User: The target is the NADAR domain-containing protein from Rhodoferax antarcticus.

Target sequence: MTFFFGADNCLSNWHPARFVVKGIGFVNCEQFMMFCKAKLFDDEESASKILAATSPREHKLLGRQVKGFVDSVWNEKCDEYVRIGCMAKFSQNPSMCDALLATQGTELVEASPYDKIWGAGLSEDDPRILDKSKWPGQNRLGKVLMSVRLDLAHSIFAKTGHAH

Starting minibinder: GDITPAEAREAADRLLDYIRERRSDLAQRGIVKTVRNLFEEAVRLKRRRRYEVFRRFLRRFLASPEFQNPEARRLARELQREVDAQ

Expert: All structures and binding outcomes here are computed predictions, with no experiments behind them.

User: A27, in the binder's second helix, just grazes the target's D98. Would A27→Y be predicted to mature affinity?

Expert: No, it sharply erodes predicted affinity. The variant has no reliable docked position, so its contacts are unknown. A large ring may not fit where alanine sits.

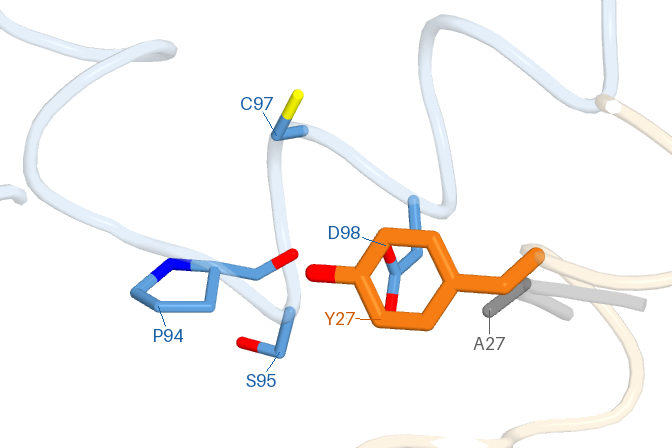
A27→Y overlaid on the earlier pose near target P94, C97 and D98, with the old side chain grey, the new one orange and target residues blue. These views use one predicted model apiece and draw its polar contacts as dashes; a bond that most other predictions lack is treated as absent in the text.

User: I31, in the same helix, lightly touches the target's L101 and I156. Is I31→T expected to be deleterious to binding?

Expert: Yes, it is predicted to be highly deleterious, and the model cannot place the binder with confidence. Threonine is smaller and polar, so it may weaken a hydrophobic patch or the binder's own core.

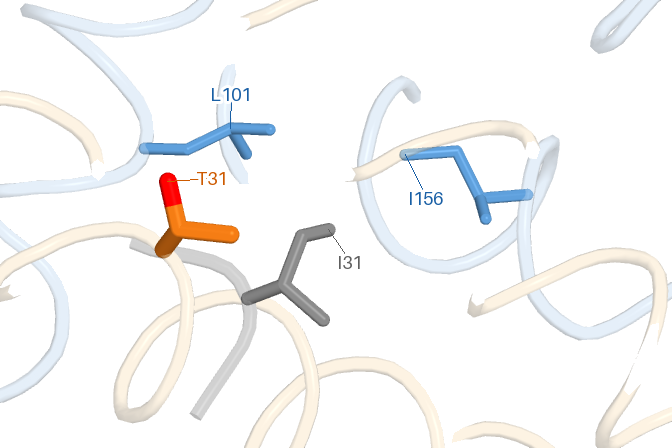
I31→T overlaid on the earlier pose, with target L101 and I156.

User: Further along that helix, E41 brushes the target's H154. Comment on whether E41→H favours or disfavours modelled binding.

Expert: It disfavours binding in the model. H41 makes no lasting contact with the target. Glutamate's longer reach and negative charge probably make it a better partner for H154.

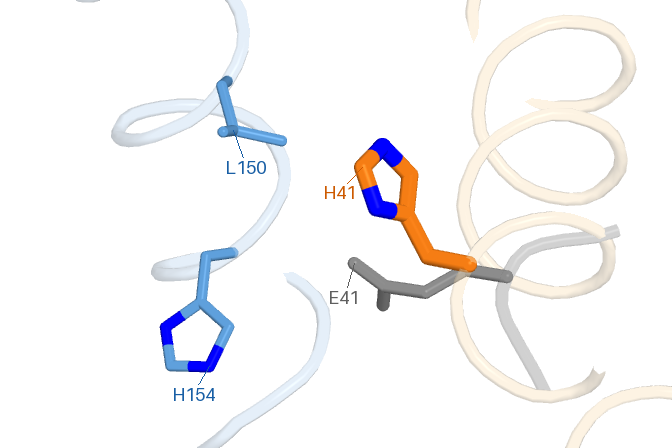
E41→H beside target L150 and H154.

User: The binder's L26, early in the second helix, rests against the target's D98 and A99. Does L26→Y hurt predicted binding?

Expert: Yes, it hurts predicted binding badly, leaving no trustworthy pose. A rigid ring may be too bulky to lie against this target helix as leucine does.

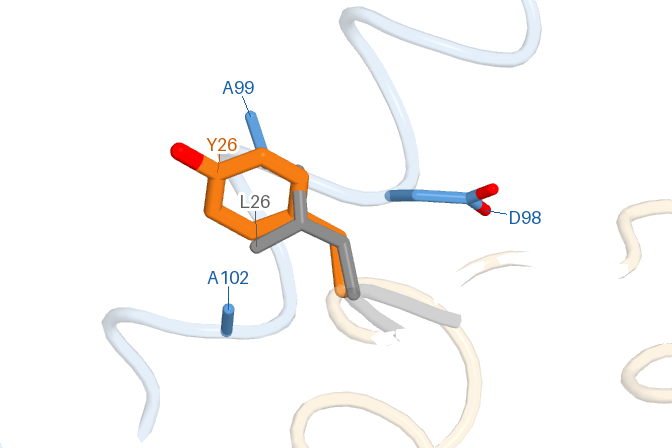
L26→Y with target D98, A99 and A102.

User: Back to the binder's A27, which skims the target's D98. True or false: A27→K makes the predicted binding weaker.

Expert: True, it becomes much weaker in the model, with no dependable pose. Lysine could in principle pair with D98, but it fares poorly just as tyrosine does, suggesting that this position needs a small side chain.

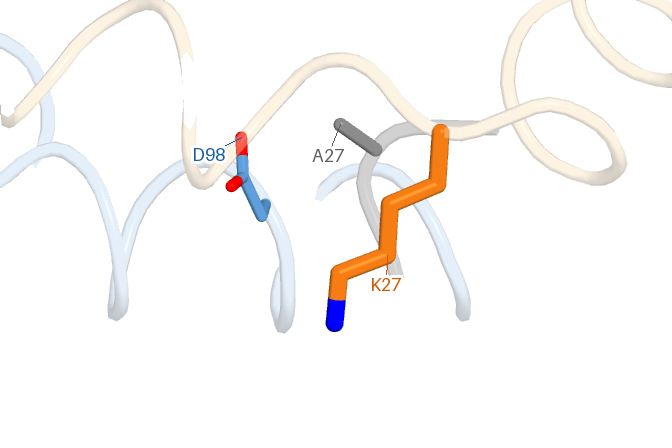
A27→K overlaid on the earlier pose, with target D98.

User: F54, in the binder's third helix, packs against the target's F157. Would F54→Y count as affinity-maturing in the predictions?

Expert: No, it erodes predicted affinity. Y54 still meets F157, but the binder's A11 and R50 lose their packing against that ring. The added hydroxyl probably disturbs the fit around it.

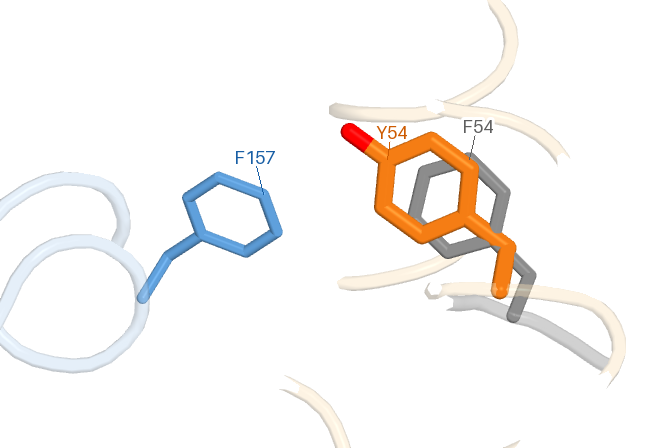
F54→Y beside target F157.

User: L15, in the binder's first helix, lies against the target's I156. Is L15→F predicted to be deleterious?

Expert: No, it is predicted to be highly advantageous. F15 keeps the I156 contact and also reaches F157, so its broad ring likely fills hydrophobic space that leucine leaves open. This variant becomes the best design so far, and F15 is carried forward.

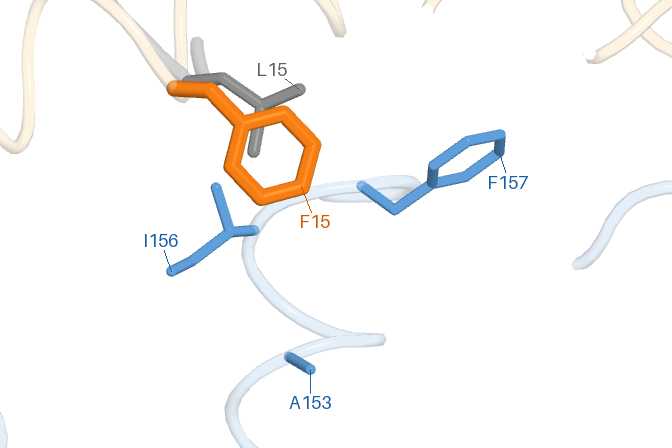
L15→F with target A153, I156 and F157.

User: The binder's F15 now touches both I156 and F157 on the target. Comment on whether F15→H favours or disfavours predicted binding.

Expert: It strongly disfavours predicted binding, and no convincing pose emerges. Histidine is aromatic too, but smaller and polar, which likely suits these greasy neighbours poorly.

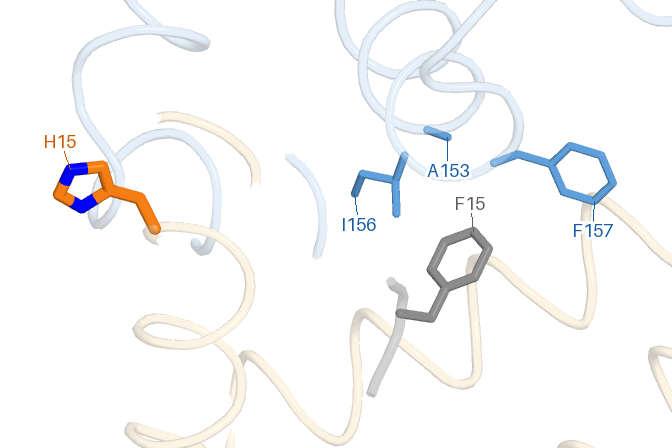
F15→H overlaid on the earlier pose, with target A153, I156 and F157.

User: In the best design so far, A11 in the first helix only skims the target's F157. Does A11→I hurt modelled binding?

Expert: Yes, it hurts modelled binding. Yet I11 packs against F157, the binder's E7 gains a salt bridge to the target's K159, and its R14 gains a hydrogen bond to the backbone of target A158. These contacts do not explain the decline, and show that more contacts need not mean a better design.

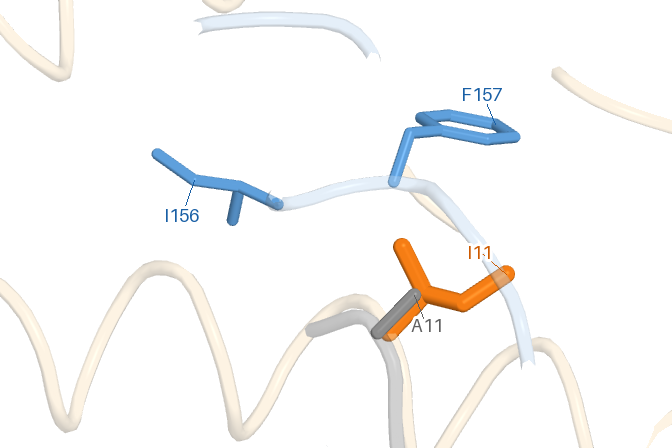
A11→I with target I156 and F157.

User: The binder's L26 now sits against the target's D98, A99 and A102. True or false: L26→F weakens predicted binding.

Expert: True, predicted binding becomes far weaker, and the binder's placement is uncertain. Phenylalanine lacks tyrosine's hydroxyl yet also does badly here, so the ring's bulk or shape is the likely problem.

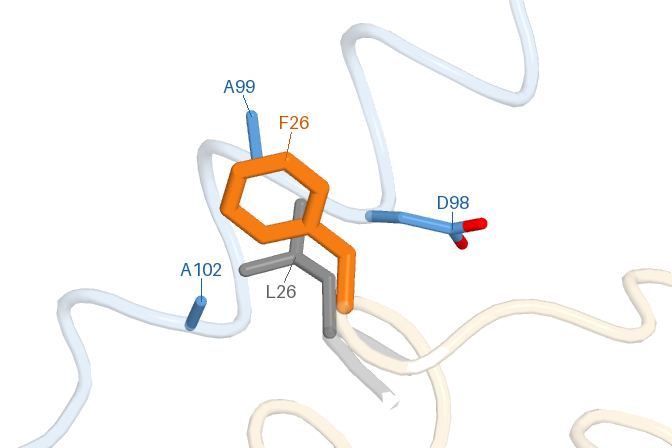
L26→F with target D98, A99 and A102.

User: Consider the binder's F15 again, against the target's I156 and F157. Would F15→I be expected to mature affinity?

Expert: No, it greatly erodes predicted affinity, and no reliable pose is found. Hydrophobicity alone seems insufficient: isoleucine branches close to the backbone and may fit poorly where leucine is tolerated and phenylalanine does best.

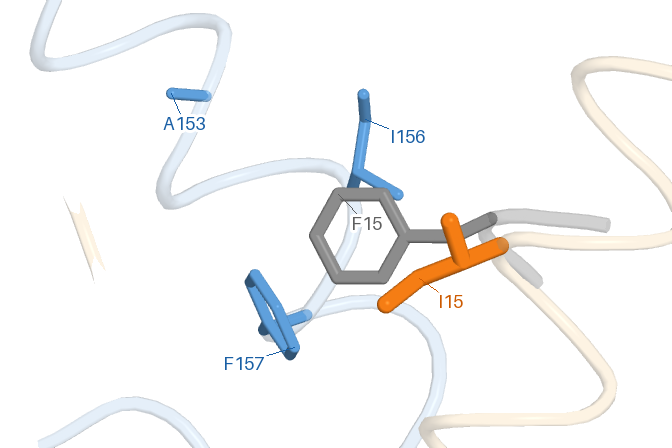
F15→I with target A153, I156 and F157.

User: In the best design so far, E41 hydrogen-bonds to the target's H154. Is E41→H predicted to be deleterious in this setting?

Expert: Yes, it is predicted to be severely deleterious. H41 again holds no consistent target contact. The drop is larger than in the starting design, plausibly because there is now a hydrogen bond to lose.

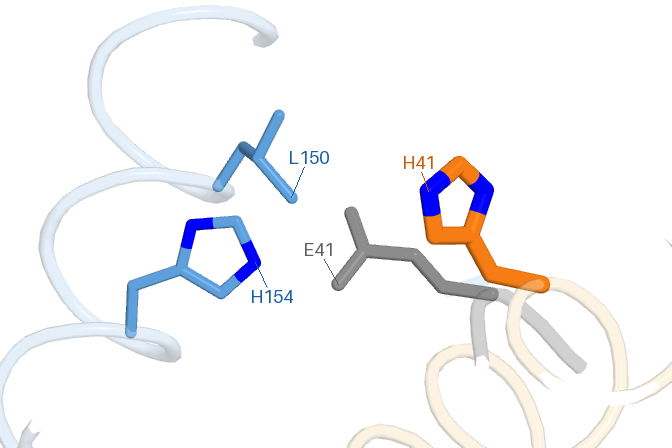
E41→H with target L150 and H154.

User: L45, late in the binder's second helix, has no regular contact with the target. Comment on whether L45→K favours or disfavours computed binding.

Expert: It does neither, as computed binding stays about the same. K45 also stays clear of the target, which likely explains the tolerance. The binder's N37 loses its hydrogen bond to the target's Q104 without an evident net cost. The best design so far keeps L45.

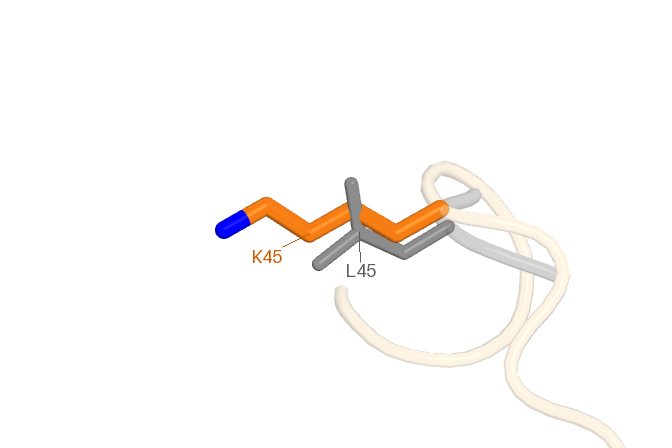
L45→K, with no target residue close enough to be drawn.

User: G30, in the binder's second helix, makes only slight contact with the target's L101 and A102. Does G30→A hurt predicted binding?

Expert: No, it helps predicted binding. A30 nestles against the target's D98, L101 and A102, although the binder's R22 loses contact with target P94, and its L26 with A102. The methyl group probably fills a small gap, and alanine may also steady the helix. A30 joins F15 in the best design so far.

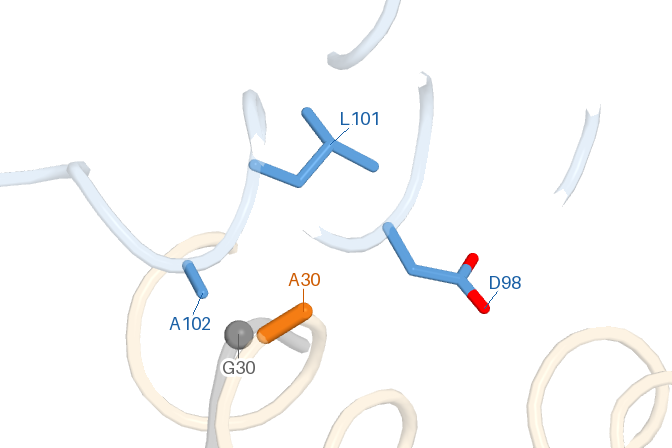
G30→A with target D98, L101 and A102.

User: R22, in the binder's first helix, leans on the target's D98 and forms a salt bridge with it. True or false: R22→E makes the predicted binding weaker.

Expert: True, it becomes far weaker in the model, which finds no credible pose. Reversing the charge likely turns attraction to D98 into repulsion.

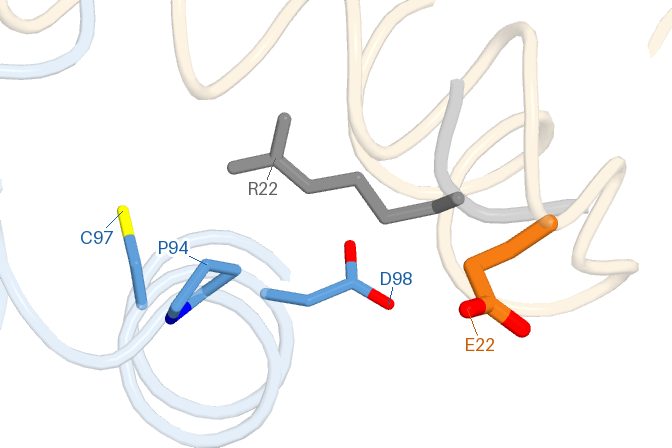
R22→E with target P94, C97 and D98.

User: Which design is best overall, and what does this target want from a binder?

Expert: The best is the starting design with L15→F + G30→A. It has a confidently modelled interface and is predicted to bind far better than the start.

Final sequence: GDITPAEAREAADRFLDYIRERRSDLAQRAIVKTVRNLFEEAVRLKRRRRYEVFRRFLRRFLASPEFQNPEARRLARELQREVDAQ

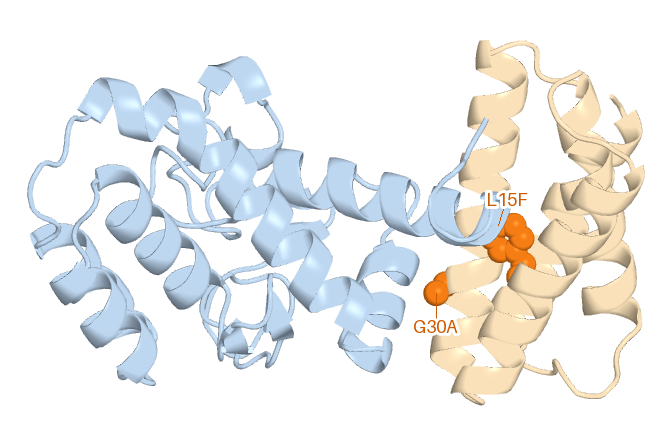
The whole final complex, with the target pale blue, the binder pale orange and the side chains that differ from the start shown as orange spheres.

The predictions favour a close hydrophobic fit around the target's I156 and F157. The binder's F15 meets both, while its I3, L38, R50, V53 and F54 gather around F157. Phenylalanine is the preferred residue among those tried at binder positions 15 and 54, and alanine does better than isoleucine at 11.

Along the target helix bearing D98 to A102, the predictions favour compact nonpolar binder residues: leucine at 26, alanine at 27 and 30, and isoleucine at 31. They also favour a positive R22 facing the target's D98 and an acidic E41 facing its H154. Further hydrogen bonds, not tested by direct replacement, link the binder's Y18 to D98, R14 to the I156 and F157 backbone, K33 to the A102 backbone, and N37 to Q104.

On the binder, the predictions argue against rings at 26, large side chains at 27, histidine or isoleucine at 15, histidine at 41, an added hydroxyl at 31 or 54, and a negative charge at 22.